# A nanobody against a PucR helix-turn-helix domain protein

Target, a PucR C-terminal helix-turn-helix domain-containing protein: MLSDAASRFARYRRPTTSLAPDVDALLRAAASAALRDPDITEQCRRMLLPLAREDEERRSDLMATLRAYYACGARVDKTAERLFLHRNSVRYRLDRVVALLRLNIDAPQVMAAILFALAVADAV

Starting nanobody (VHH): QVQLVESGGGVVQTGDSLMLSCTVSGHTSTIVIMGWFRQTPRKQREFVAAIILIFGFRIYGNSVKGRFTVSRDNAKNMVYLRMNSLKPEDTAVYFCAVLVARPTETVSPEAKLYWGQGTQVTVSS

Predicted structure:
Amino acid sequence: MLSDAASRFARYRRPTTSLAPDVDALLRAAASAALRDPDITEQCRRMLLPLAREDEERRSDLMATLRAYYACGARVDKTAERLFLHRNSVRYRLDRVVALLRLNIDAPQVMAAILFALAVADAV
Amino acid sequence: QVQLVESGGGVVQTGDSLMLSCTVSGHTSTIVIMGWFRQTPRKQREFVAAIILIFGFRIYGNSVKGRFTVSRDNAKNMVYLRMNSLKPEDTAVYFCAVLVARPTETVSPEAKLYWGQGTQVTVSS
């Protein structure tokens, strides 16, 4: 358990998001400003809650996988490479993400919403 | 190619109101965030306001919250910044910005940020 958690932590310590620097700066600035609005922060938290809860209860890596997926340009093969996993494992996790969120994670507006919500979570 | 044109800047006095407009034109995939930043000669670019379109969240920098209102006209691809109770500290070049996201593609699905040319707002004592 601790060994497994340490392994997950080691894989996630590297926030090597490859978003363009100005896009990352925009998201960080908007998220930082949003912290002063409890309704926004609560809605962002609620959006991510199914993933956070699943990861906690099942000791899974769905949140980190989704974050890596977007950082890798929504490419399963590149996500698998980044996470040191087989592509089938990444696909399984992303199917779980879709099932829990009930959202098309490849839709542009959904991607933007999730990226913003993740930026808010990081700013807390 | 996305192009942004700001308008509505000018010289006003402390306490005045002003409305900035930004017209977004060109070939766009999906606009996902629309917003405003400002720049003075001696400071880094400061976040002013933004709309996260899927949620309709309107987010304001601490220095302008309660005085400024960001809004949009969906039909015309326009974003507005209404600025009330202007102060000398609000003097800056104001930039419109939009984040455009493309659907996932084979090589480079990307979110790309576009900026306007800026419009000067000067608030005198």

The starting site was largely helical and hydrophobic. The binder's CDR1 lay against target Pro108, Gln109 and Ala112, while CDR2 reached target Ile40, Met47, Ala113 and Phe116. Framework and CDR3 residues covered the helix bearing target Leu26 and Ala30. Numbering is sequential along each chain and follows no antibody scheme.

All structures and binding outcomes here came from prediction, not measurement. Mutations are the binder's, and each design was compared with the parent sequence, the best one up to that point.

## CDR2 and the surface around target Phe116

Carrying I33F and F55Y, the binder was predicted to attach less firmly. Phe33 in CDR1 met target Leu26, as isoleucine had. Tyr55 in CDR2 kept the contacts with target Met47 and Ala113, reached Phe116 and hydrogen-bonded to the Ala113 backbone, while binder Ile59 lost target Ala30. The added bulk may have unsettled the packing, but neither mutation was tested alone.

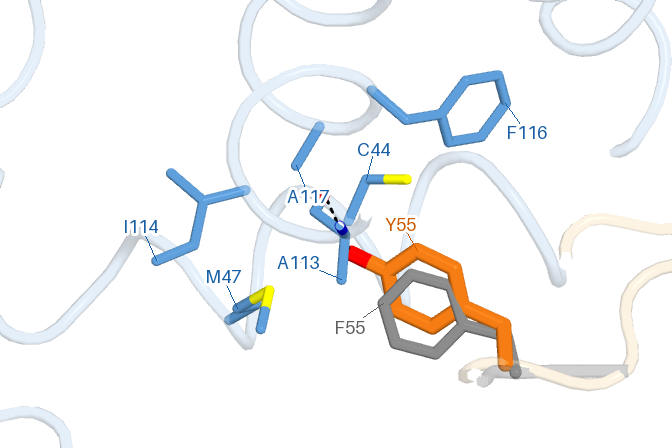
F55Y near target Met47, Ala113 and Phe116, with the old side chain gray, the new one orange and target residues blue. The close-ups each come from a single predicted structure, whose polar contacts are dashed; only those that persist from model to model count as bonds in the text.

Once F57Q and I59V were introduced, the modelled binding was far looser. Binder Phe57 had covered target Ile40, Gln43 and Phe116, whereas glutamine reached only Ile40. Valine at 59 kept target Ala30 and Ala34 but lost Ala33 and Phe116. Although binder Phe55 picked up Phe116, placing a polar amide beside a shortened neighbor probably left this hydrophobic patch poorly covered.

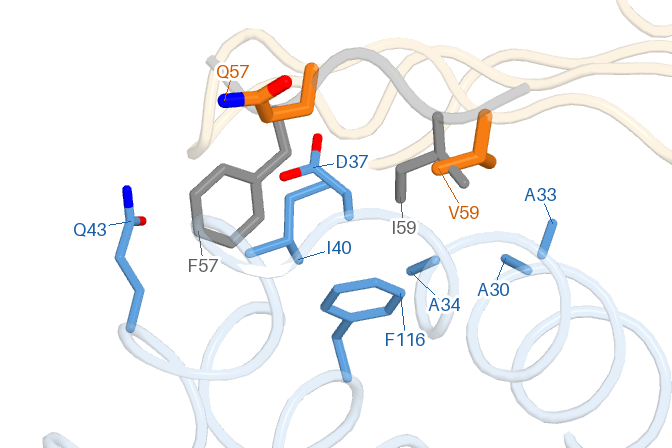
F57Q and I59V near target Ala30, Ala34, Ile40 and Phe116.

The F55T design had a higher predicted affinity than the parent sequence. Phenylalanine had rested against target Met47 and Ala113, and threonine only grazed them. Contacts alone did not explain the gain, though a small, partly polar residue may suit this spot better than a ring. F55T became part of the parent sequence.

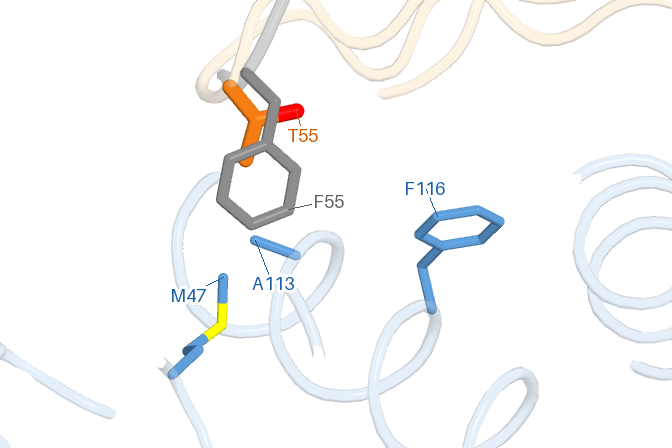
F55T beside target Met47, Ala113 and Phe116.

## CDR3 and CDR2 along the helix bearing target Met111

With S108T present, the binder's computed hold stayed about the same. In CDR3, serine's hydrogen bond to the backbone of target Ser18 gave way to threonine packing against target Met111. The polar and nonpolar contacts seemed to be of similar value, and serine was retained.

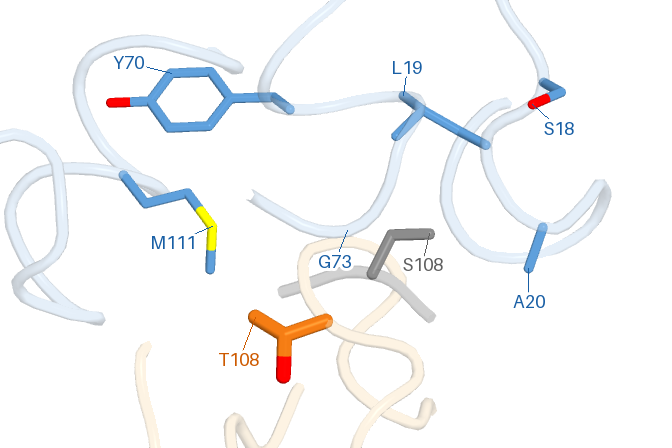
S108T near target Ser18, Leu19 and Met111.

The effect of I52L with T55I was highly unfavorable for predicted binding. Leu52 still met target Phe116, and Ile55 made fuller contact with target Ala113 than threonine had. Between them, binder Ile54 lost target Val110 but gained a backbone hydrogen bond to Gln109. These modest changes hardly accounted for the drop; altered branching at 52 or renewed bulk at 55 could have been responsible.

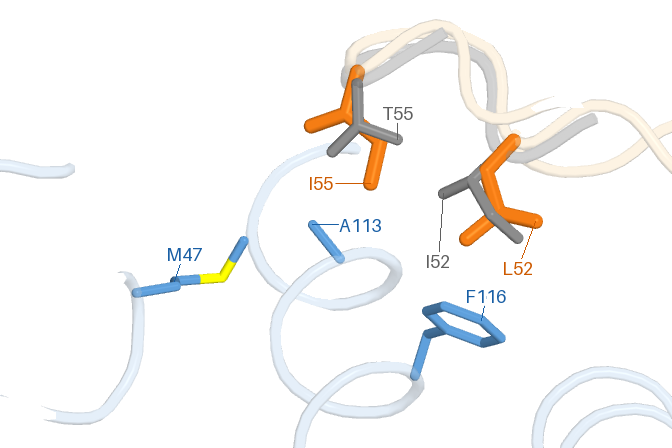
I52L and T55I facing target Met47, Ala113 and Phe116.

In the model, I54L with A111P appeared to leave the binder better at binding. Leu54 in CDR2 kept target Gln109 and Val110 and added Ala113. In CDR3, alanine had only brushed target Val23, whereas proline sat against target Leu19 and Met111. Both extended the nonpolar contact, and proline may also have stiffened the loop. Their shares could not be separated, and both were carried forward.

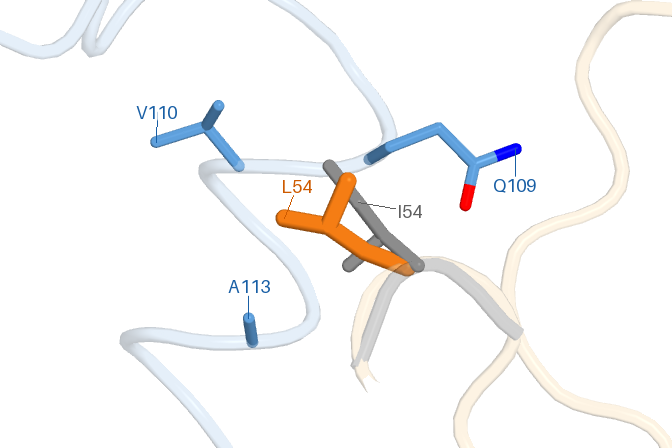
I54L against target Gln109, Val110 and Ala113.

## The helix bearing target Leu26

Carrying R102I and L113Y, the binder was expected to attach far less firmly. Both lay in CDR3, where Ile102 lost arginine's faint contact with target Pro108. Binder Leu113 had met target Asp22 and Leu26; tyrosine left Leu26 and lay along Asp22, Val23, Asp24 and Ala25. The whole pose shifted, with binder Leu99 moving from target Val23 to Leu27. The larger ring plausibly did not fit leucine's place, although it was not tested alone.

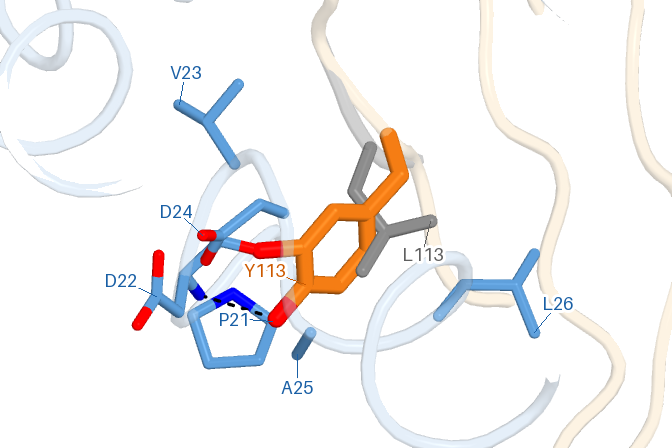
L113Y beside target Asp22 through Leu26, with the old binder laid onto the new pose.

## The patch between target Ala30 and Gln43

Once F57L was in place, the modelled binding was much as before. Leucine kept target Ile40 and Gln43 but lost Phe116. Elsewhere, binder Ile52 reached target Ala113, and binder Lys65 formed a salt bridge with target Asp37, possibly compensating. An aromatic ring seemed dispensable here, but with no gain the parent sequence kept it.

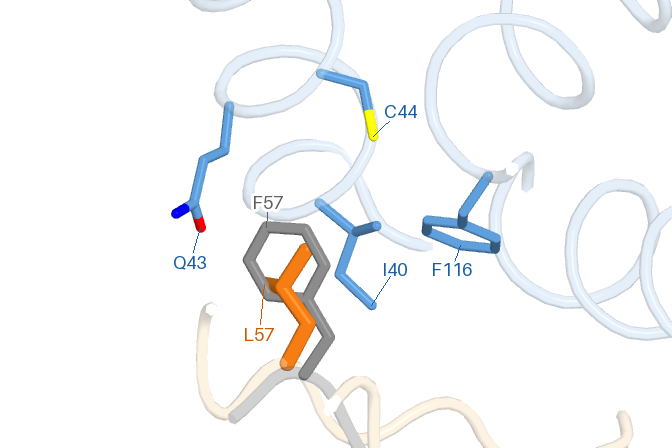
F57L beside target Ile40, Gln43 and Phe116.

The design with F57V and A101V had about the same predicted affinity as the parent sequence. Of phenylalanine's three partners, Val57 retained just target Ile40, while Val101 in CDR3 met target Pro108 as alanine had. The Ile52 contact and Lys65 salt bridge appeared again. Even a small hydrophobic residue seemed adequate at 57, and neither mutation was kept.

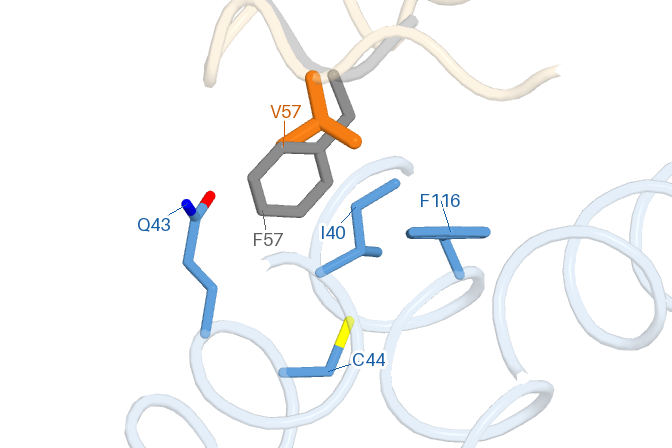
F57V near target Ile40, Gln43 and Phe116.

With I59V and R102A present, the computed hold was essentially unchanged. Valine again lost target Ala33 and Phe116, Ala102 lost arginine's slight touch on target Pro108, and binder Phe47 gained target Leu26. This tolerance suggested that the earlier F57Q and I59V loss came from glutamine or from the pairing, although the parent sequence had changed since. Both mutations were set aside.

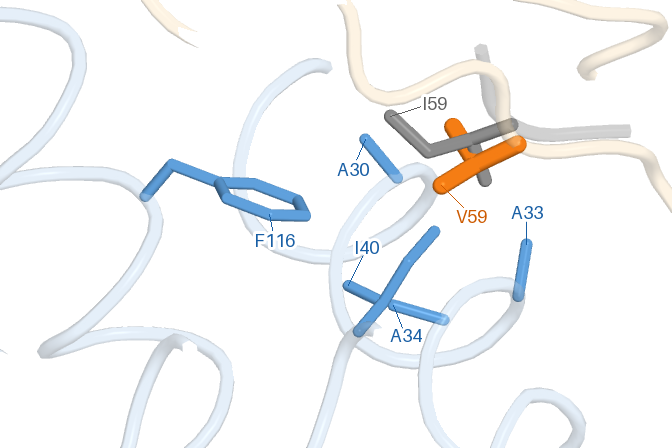
I59V near target Ala30, Ala33, Ala34 and Phe116.

## CDR3 and the loop around target Gly73

The effect of E110G was roughly neutral for predicted binding. The binder's glutamate had no stable partner, and glycine only skimmed the target from Tyr70 to Gly73. Removing the charge apparently neither cost nor created a useful interaction, so glutamate stayed.

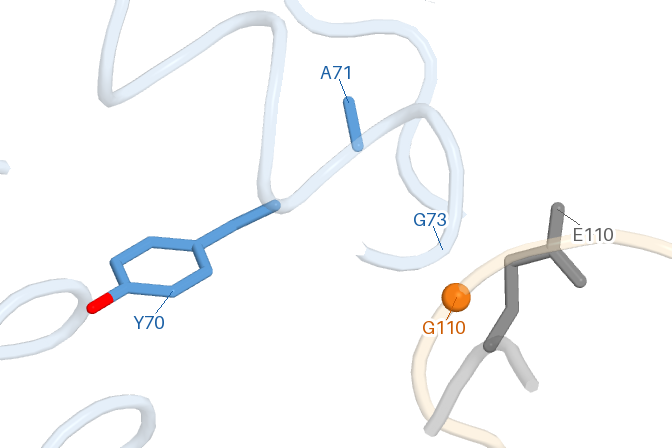
E110G near target Tyr70, Ala71 and Gly73.

In the model, P109L appeared to make the nanobody a better binder. Proline had made no lasting contact. Leucine settled against target Pro108 and Met111, and its backbone hydrogen-bonded to that of target Gly73. Binder Thr106 also gained a backbone hydrogen bond to target Arg75, and binder Val107 met Gly73 and Arg75. Replacing proline supplies a backbone NH and frees the chain, which probably helped CDR3 lie along the target loop. P109L joined the parent sequence.

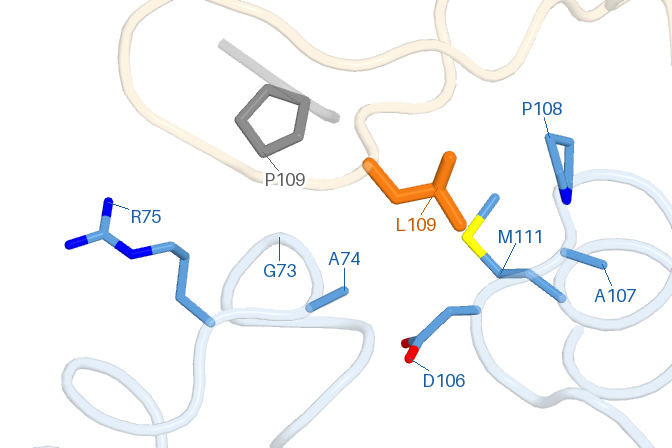
P109L among target Gly73, Arg75, Pro108 and Met111.

## Around target Gln109 and the neighboring loop

Carrying L53Q, the binder was predicted to attach about as firmly as before. Leucine and glutamine at this CDR2 position both made only glancing contact with target Gln109, though binder Leu99 gained target Leu26. The side chain seemed too peripheral for polarity to matter, and leucine remained.

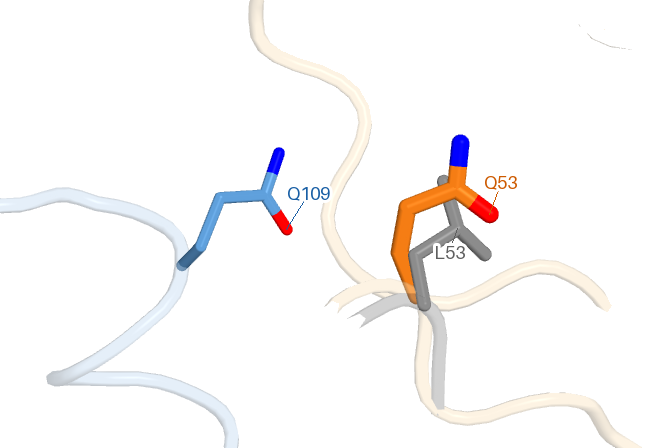
L53Q beside target Gln109.

Once S108M was introduced, the modelled binding was about as tight as the parent sequence's. Binder Ser108 by now lay against target Gly73 and Ala74. Methionine kept the backbone hydrogen bond with Gly73 and the packing on Ala74, but lost the hydrogen bond to the Ala74 backbone. Binder Leu109 gained target Asp106. As with threonine earlier, side-chain identity seemed to matter little, and serine stayed.

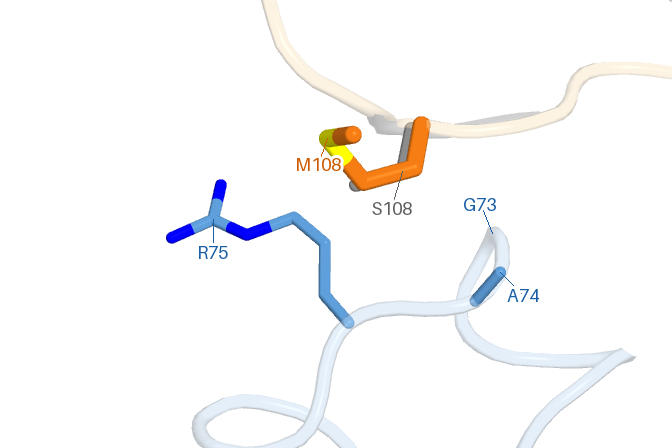
S108M beside target Gly73, Ala74 and Arg75.

The V32Q design had a lower predicted affinity. In CDR1, glutamine kept valine's contacts with target Pro108, Gln109 and Ala112 and added a hydrogen bond to the Gln109 backbone. However, binder Ile31 lost its own backbone hydrogen bond to Gln109, and binder Val107 lost target Arg75. The longer, polar side chain apparently traded one bond for another while fitting less well, and it was not kept.

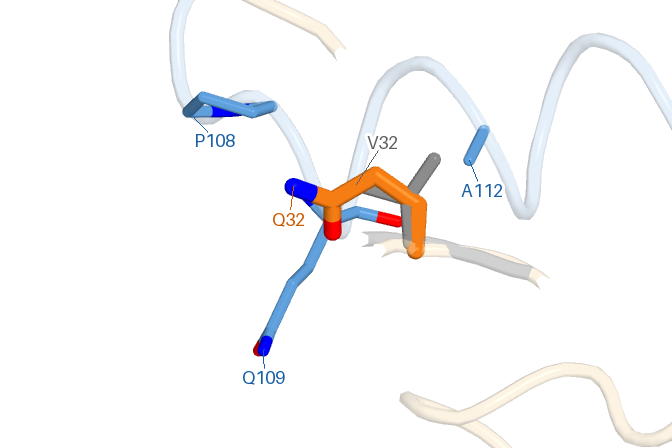
V32Q against target Pro108, Gln109 and Ala112.

With L54I and T106F present, the computed hold loosened. Isoleucine at 54 kept target Gln109 but lost Val110 and Ala113. Phe106 only brushed target Arg75, without threonine's backbone hydrogen bond. Binder Ser108 also lost its bond to target Ala74, although binder Leu109 gained Ala74 and Asp106. Poorer packing in CDR2, a disturbed CDR3 or both could explain the decline, and the parent sequence stood.

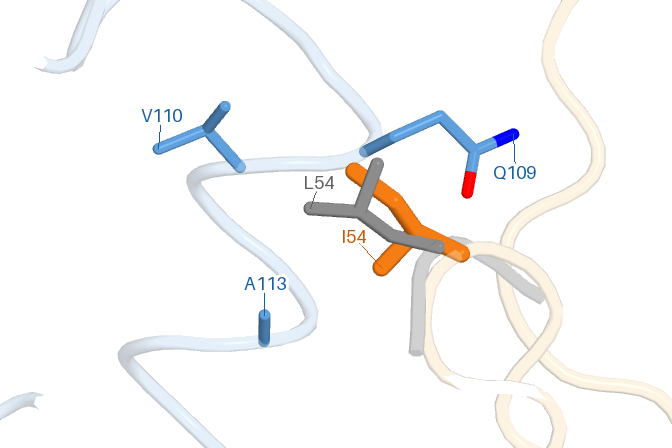
L54I beside target Gln109, Val110 and Ala113.

## What the target wants from a binder

The best design combined I54L, F55T, P109L and A111P. It was predicted to bind far better than the start, with a confidently modelled interface.

Its sequence: QVQLVESGGGVVQTGDSLMLSCTVSGHTSTIVIMGWFRQTPRKQREFVAAIILLTGFRIYGNSVKGRFTVSRDNAKNMVYLRMNSLKPEDTAVYFCAVLVARPTETVSLEPKLYWGQGTQVTVSS

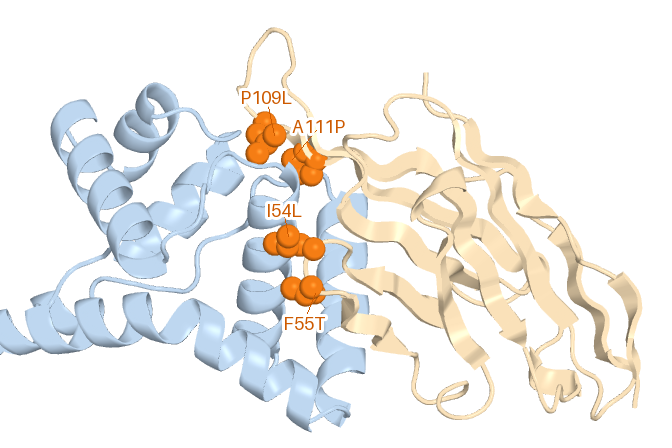
The final complex, with the target pale blue, the binder pale orange and side chains differing from the start shown as orange spheres.

The predictions favored a hydrophobic interface of moderately sized side chains, edged by backbone hydrogen bonds. Binder Val32 and Leu54 suited the helix from target Pro108 to Ala113, with Ile31 bonding to target Gln109. Binder Ile52, Phe57 and Ile59 covered target Phe116, and smaller hydrophobic residues were tolerated at 57 or 59. Position 55 did best with the small threonine. Framework Phe37 and Phe47, with Leu99 and Leu113 in CDR3, covered the helix bearing target Leu26, while binder Asn62 and Lys65 hydrogen-bonded to target Arg36.

In CDR3, the models favored a backbone able to pair with the loop from target Gly73 to Arg75, with binder Leu109 and Pro111 against target Met111. Binder positions 53, 108 and 110 accepted the substitutions tried.

The predictions argued against glutamine at binder position 32 and proline at 109. On evidence from paired mutations only, they also discouraged glutamine at 57, leucine at 52, tyrosine or isoleucine at 55, and aromatic rings at 33, 106 and 113. An extra hydrogen bond was no guarantee of a predicted gain when neighboring contacts were lost with it.